Client: This site features an isoleucine on a target helix that the nanobody surrounds. The target is acyl carrier protein from Pseudomonadota.

Target sequence: MDVSARKKLVSEYLSKLAGKQDLDDSVDIFETGLVNSLAAIQLISFLEKNFRIKVEIDDLDNANFCSIQAVCNFLERKAVINA

Starting nanobody: EVQLVESGGGLVQPGGSLRLSCAASGRLSGLLAMAWYRQAPGKGRELVAGILFDGTLRYADSVKGRFTISRDNAKNTLYLQMNSLRPEDTAVYYCVAVLGRPPDPYSPRYRIFKYWGQGTLVTVSS

Here is the predicted structure of the unmutated complex.
């Protein structure tokens, strides 16, 4: 899956979780209170299933999941590591 | 407040066994993972073994086949059975709980917090 397709899929999912259309790539969905702990678990499961990655315990950090851009950056790093 | 108390560390000969325990107490809602980390002298902390929220187990390559992580949910206690210990396993072992929760009781915000125990020393030496 190329970078553009990945970002589109992440954007669509996070917008659904946050209940907002056209969610800005840099908006922190946790600090703004748009999502809760259940949504965070759902996000992690979504990423593992749709991008075939393992979320490790060291990956459980706000910086990896807090926005569309953060998630995309995280996925790119995992793709390099998973090789 | 989350509190983690480790026990079971000590001095053991190479090839020996130890069982570490971590009693967790306080508000544990939002638990994403529980894990054991270790820190050898002059090194950073490293993951040893962990249990994710869905029960999935993770092990560092260096301990696979020798260490077994488990959890007693009724007692909120995490265990690490360490067999076939080697001198390189010498470290302070820390229990860690990873939780997603509001930063304060009135906030709708969500953050991932890591809570660390005080550590228990394991020394593997003749």
């Amino acid at each position: 899956m190329d970078v553009s397709a990945r970002k589109k899929l992440v954007s669509e999912y996070l917008s659904k979780l946050a209940g907002k259309q056209d969610l800005d790539d840099s908006v922190d969905i946790f600090e703004t209170g748009l999502v809760n702990s259940l949504a965070a678990i759902q996000l992690i499961s979504f990423l593992e299933k749709n991008f075939r990655i393992k979320v490790e315990i060291d990956d459980l950090d706000n910086a990896n999941f807090c926005s569309i851009q953060a998630v995309c950056n995280f996925l790119e790093r995992k793709a390099v590591i998973n090789a | 407040e989350v509190q983690l108390v480790e026990s079971g560390g000590g001095l053991v000969q190479p090839g020996g066994s130890l069982r570490l325990s971590c009693a967790a107490s306080g508000r544990l809602s939002g638990l994403l993972a529980m894990a054991w980390y270790r820190q050898a002298p002059g090194k950073g902390r490293e993951l040893v073994a962990g249990i994710l929220f869905d029960g999935t187990l993770r092990y560092a390559d260096s301990v696979k086949g020798r260490f077994t992580i488990s959890r007693d949910n009724a007692k909120n206690t995490l265990y690490l059975q360490m067999n076939s210990l080697r001198p390189e396993d010498t470290a302070v072992y820390y229990c860690v709980a990873v939780l997603g929760r509001p930063p304060d009781p009135y906030s709708p915000r969500y953050r991932i917090f890591k809570y660390w125990g005080q550590g228990t020393l394991v020394t593997v030496s003749s």

Consultant: That is the target's I57, cradled by the binder's A33, A35, L47 and L52. Numbering runs sequentially along each chain, with no antibody scheme. Every structure and outcome here is computed, and no binding has been measured. Each design is compared with the baseline, the best so far.

Client: Take the binder's P to L at position 108 and R to L at position 111, in CDR3. P108 grazes target G33 and V35, and R111 forms a salt bridge with target E31.

Consultant: No real difference is expected, so the baseline stays. L108 makes a backbone hydrogen bond with E31, and L111 lies against target F30, A39 and A40. The new packing may offset the lost salt bridge.

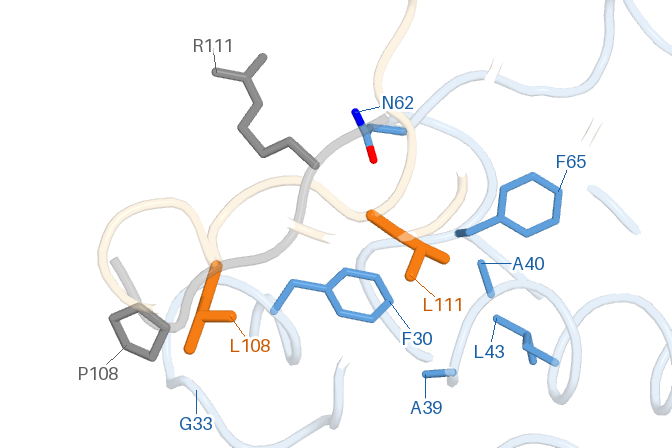
Changes to L at positions 108 and 111 near target F30, G33 and A40, with old side chains gray, new ones orange and target residues blue. The close-ups each come from a single predicted structure, whose polar contacts are dashed; the text goes by what most predictions agree on, which may be fewer bonds.

Client: What about I to Q at position 112? This CDR3 isoleucine rests against target L60, D61 and N62.

Consultant: That is expected to hurt. No reliable bound arrangement emerges, so I can only infer that glutamine is too polar for this patch.

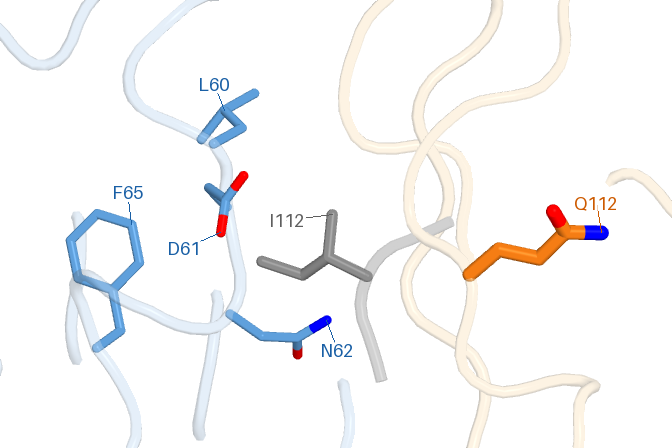
I to Q at position 112, overlaid on the baseline pose beside target L60, D61 and N62.

Client: And R to F at position 58, R to N at position 111 and K to A at position 114? R58 in CDR2 pairs with target E48 and E56, R111 pairs with E31, and K114 skims D58 and L60.

Consultant: Together they are expected to hurt badly, and the complex is uncertain. Removing positive charges that face an acidic surface is a plausible cause.

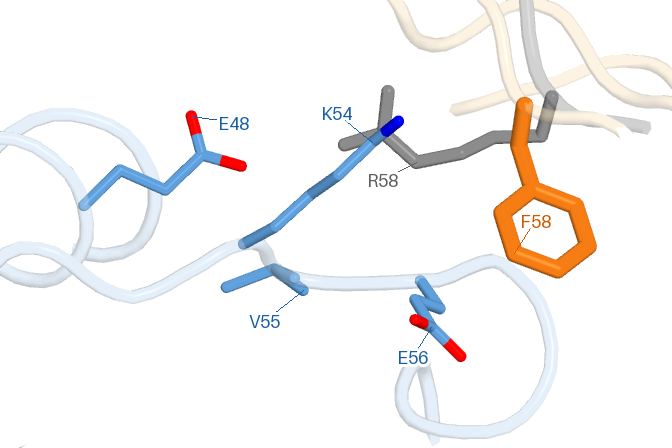
R to F at position 58, with target E48, K54 and E56.

Client: Suppose Y to W at position 110 accompanies I to Q at position 112. Y110 touches target F30, N36, S37 and A40, and I112 meets the L60 patch.

Consultant: The pair is expected to hurt, with no dependable placement. Q112 is unfavorable alone, so this says little about tryptophan.

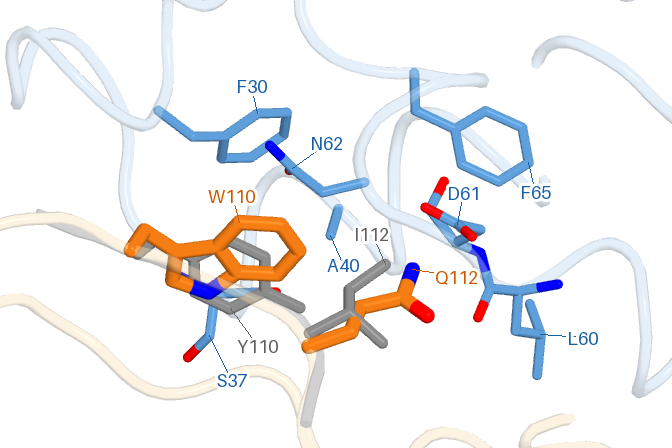
Y to W at position 110 and I to Q at position 112, near target F30 and L60.

Client: From those same contacts, how about Y to N at position 110 and I to V at position 112?

Consultant: This is also expected to hurt. The geometry is unresolved, though both smaller side chains may cover too little surface.

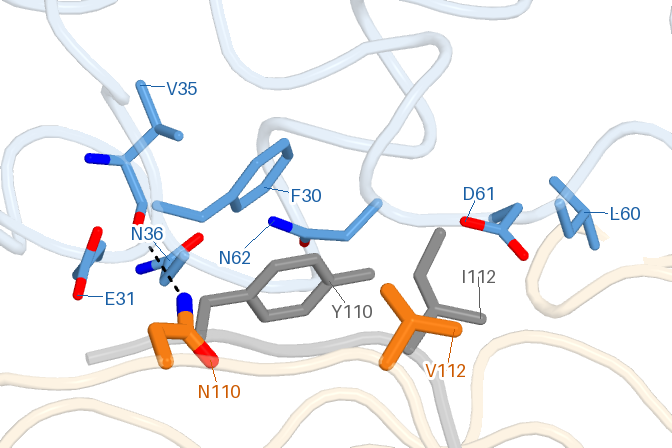
Y to N at position 110 and I to V at position 112, near target F30, N36 and L60.

Client: What of R to H at position 111 and I to L at position 112, which face target E31 and the L60 patch respectively?

Consultant: They are expected to hurt, leaving no trustworthy pose. Either lost charge or altered branching could be responsible.

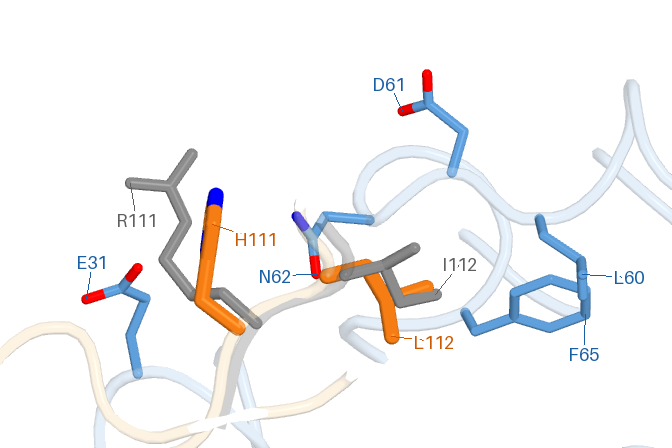
R to H at position 111 and I to L at position 112, with target E31, L60 and N62.

Client: Consider G to N at position 100 in CDR3. The glycine only brushes target S37.

Consultant: This change is expected to help, and it enters the baseline. N100 settles against target F30 and A40 and hydrogen bonds to the S37 backbone, apparently filling space that glycine leaves empty.

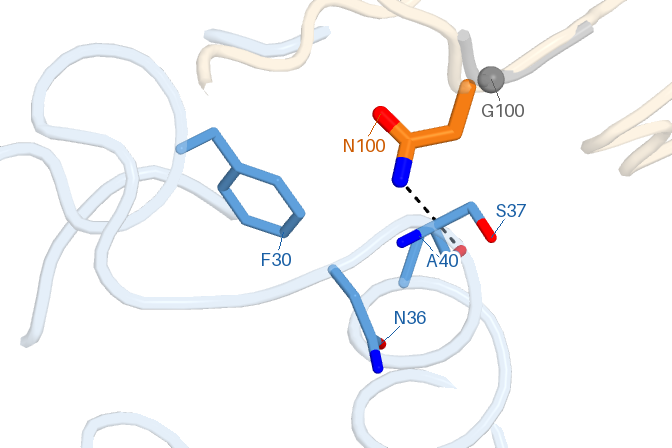
G to N at position 100, with target F30, S37 and A40.

Client: How about G to D at position 50 with I to Q at position 112? G50 in CDR2 just reaches target I57, while I112 still meets the L60 patch.

Consultant: That is expected to hurt severely, and no pose is convincing. A charge beside hydrophobic I57 may compound the cost of glutamine.

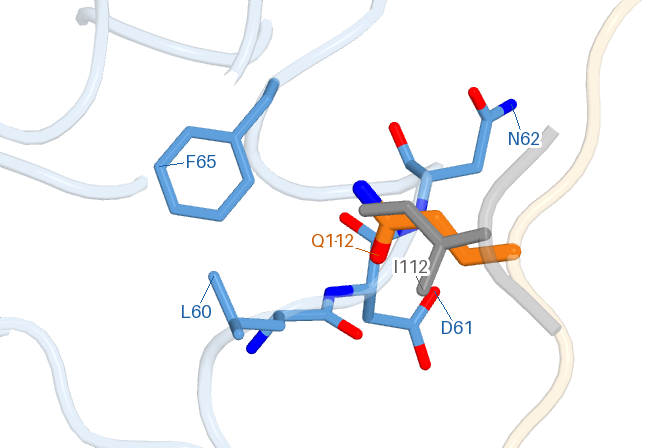
I to Q at position 112, with target L60, D61 and N62.

Client: And A to F at position 35 with R to G at position 109? A35 in CDR1 touches target I57, and R109 in CDR3 lies against target E31.

Consultant: The combination is expected to hurt. F35 reaches I57 and L60, and G109 has a backbone bond to E31, but binder A33 and L47 lose I57 and binder Y37 loses its hydrogen bond to D58. The ring may crowd the cradle.

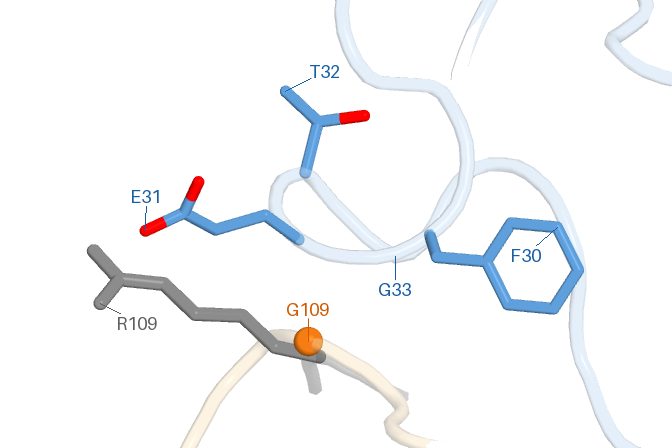
R to G at position 109, with target F30, E31 and G33.

Client: What happens with L to Y at position 52, a CDR2 residue resting on target I57?

Consultant: It is expected to hurt greatly. Y52 hydrogen bonds to the backbone of target V55, E56 and I57, while binder R58 loses its bond to V55. The larger ring probably disturbs a fit that new hydrogen bonds cannot restore.

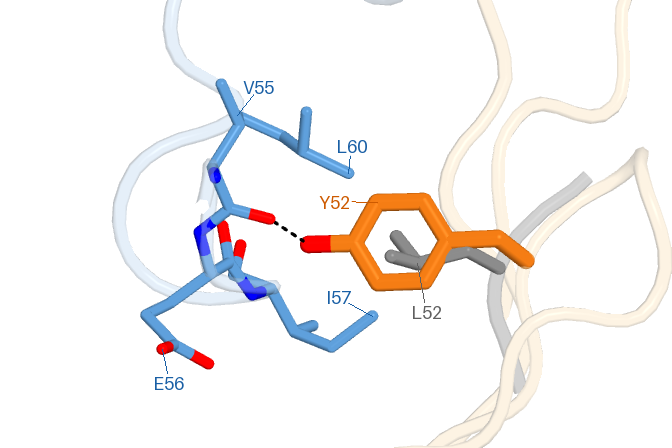
L to Y at position 52, with target V55, E56 and I57.

Client: And I to H at position 112, against target L60, D61 and N62?

Consultant: Histidine is expected to hurt a great deal. It keeps D61 and N62 but loses L60, and binder A33 and A35 lose I57. That suggests nonpolar contact with L60 matters.

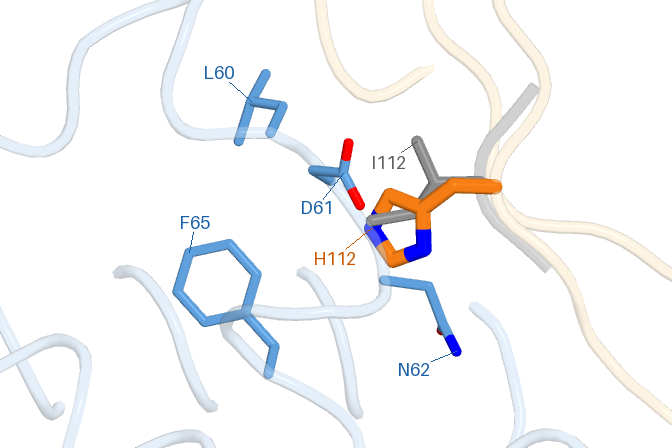
I to H at position 112, with target L60, D61 and N62.

Client: Take D to N at position 54 and V to I at position 98. D54 in CDR2 sits near the like-charged target E48, and V98 in CDR3 touches target L60.

Consultant: These are expected to help, and both join the baseline. N54 only grazes E48, and I98 stays on L60. Reduced repulsion, fuller packing or both could explain it.

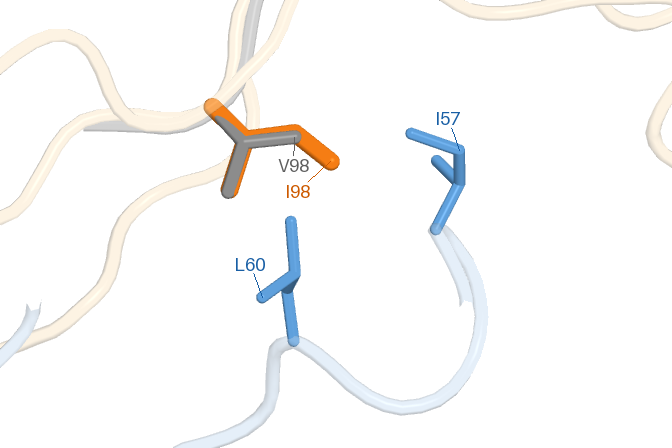
V to I at position 98, with target I57 and L60.

Client: What about P to V at position 103? This CDR3 proline has no lasting target contact.

Consultant: Valine is expected to help and is carried forward. It has no lasting contact either, so the interface offers no explanation.

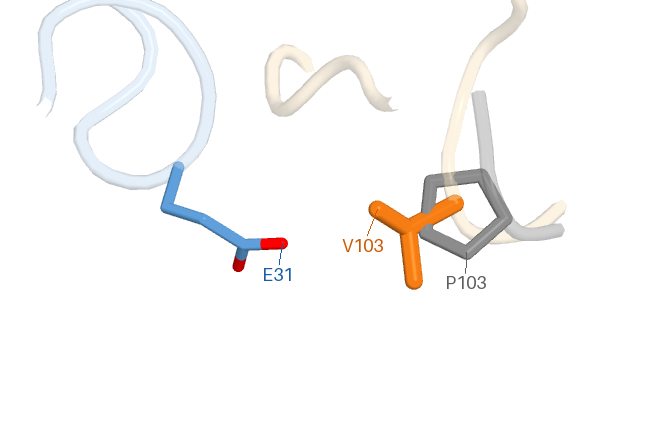
P to V at position 103, with target E31.

Client: Now L to I at position 32, R to G at position 109 and R to P at position 111. L32 in CDR1 touches target A40 and I41, and both arginines pair with E31.

Consultant: This design is expected to hurt substantially. I32 shifts to target L60, P111 meets F30 and L38, and both E31 salt bridges vanish. The interface seems to slip, though no single change can be blamed.

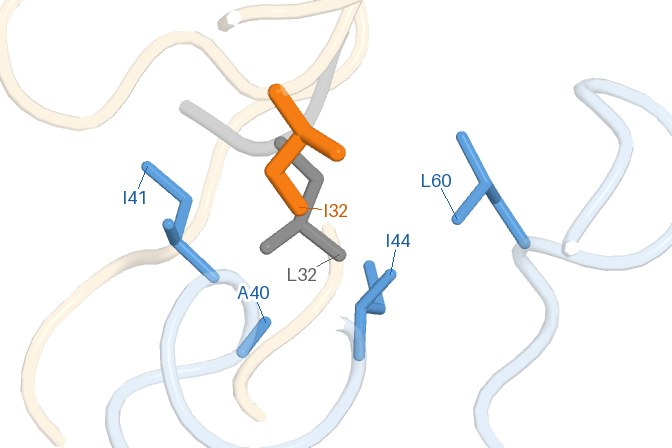
L to I at position 32, with target A40, I41 and L60.

Client: How about N to L at position 100, R to Y at position 109 and K to L at position 114? N100 bonds to target S37, R109 pairs with E31, and K114 brushes L60 and D61.

Consultant: They are expected to hurt heavily. L100 touches target F30 and S37, Y109 lies along E31, T32 and G33, and L114 skims L60. The packing may not repay a lost hydrogen bond and two lost charges.

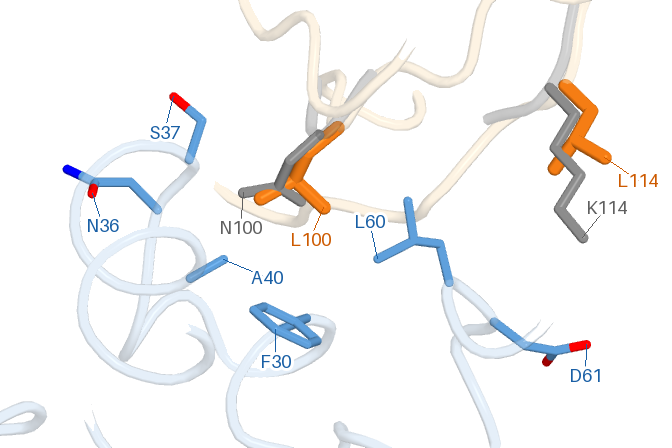
N to L at position 100 and K to L at position 114, with target F30, S37 and L60.

Client: And I to W at position 112, on the target's L60 patch?

Consultant: The expected effect is neutral, so isoleucine stays. W112 retains L60, D61 and N62 and adds target F30, A40 and F65. Keeping L60 may be why it is tolerated where histidine is not.

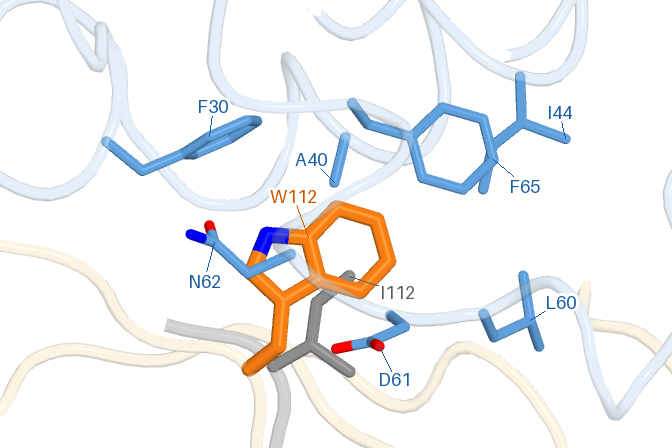
I to W at position 112, with target F30, L60, N62 and F65.

Client: Consider N to F at position 100, R to Q at position 101 and D to S at position 104. N100 contacts target F30, S37 and A40, while the other two have no persistent partner.

Consultant: The set is expected to help and becomes the baseline. F100 nestles against target F30, S37, A39 and A40, and binder R111 gains a salt bridge to D28. The ring plausibly suits this largely nonpolar patch, but Q101 and S104, still without steady contacts, may contribute through loop shape.

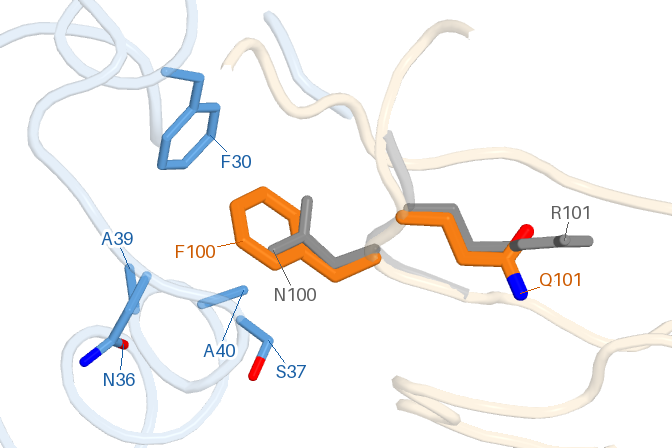
N to F at position 100 and R to Q at position 101, with target F30, S37, A39 and A40.

Client: What about Y to P at position 110? Y110 touches target N36 and S37 and shares a backbone hydrogen bond with F30.

Consultant: Proline is expected to hurt sharply. It touches F30 without that bond, and binder L32 loses A40 and I41. Its missing backbone NH and rigid ring are likely reasons.

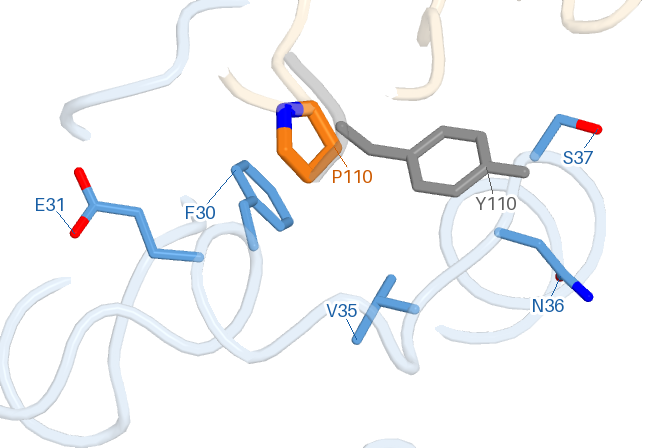
Y to P at position 110, with target F30, N36 and S37.

Client: Which design comes out best overall?

Consultant: The one carrying N54, I98, F100, Q101, V103 and S104. It is predicted to be far better than the start, with a confidently modelled interface.

Its sequence: EVQLVESGGGLVQPGGSLRLSCAASGRLSGLLAMAWYRQAPGKGRELVAGILFNGTLRYADSVKGRFTISRDNAKNTLYLQMNSLRPEDTAVYYCVAILFQPVSPYSPRYRIFKYWGQGTLVTVSS

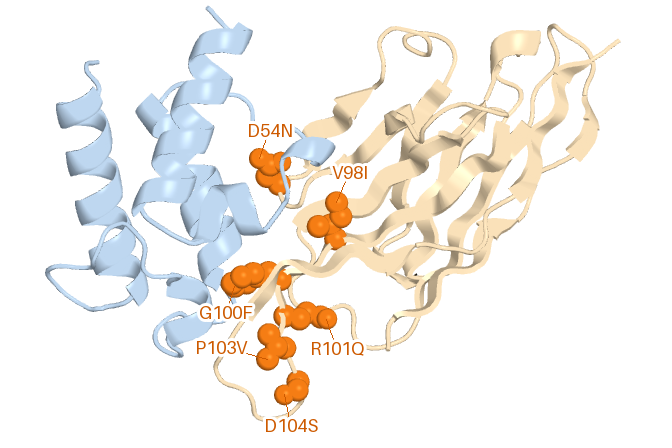
The final complex, with the target pale blue, the binder pale orange and side chains that differ from the start as orange spheres.

Client: So what does this target want from a binder?

Consultant: The predictions favor a snug nonpolar cradle for target I57, built from binder A35, Y37, L47 and L52, with binder L32 and F53 covering target I41. Target L60 suits hydrophobic side chains at positions 98 and 112. Position 100 benefits from a side chain reaching target F30 and A40, either asparagine or, alongside other loop changes, phenylalanine. Position 110 should keep its backbone bond to F30.

They also favor arginines at 58, 109 and 111 facing the target's acidic residues, although 111 can be traded for packing in one combination, and the best design is neutral at 54. They disfavor glutamine or histidine at 112, proline at 110, added bulk around target I57 and removing several positive charges at once. Extra contacts alone do not guarantee a better prediction.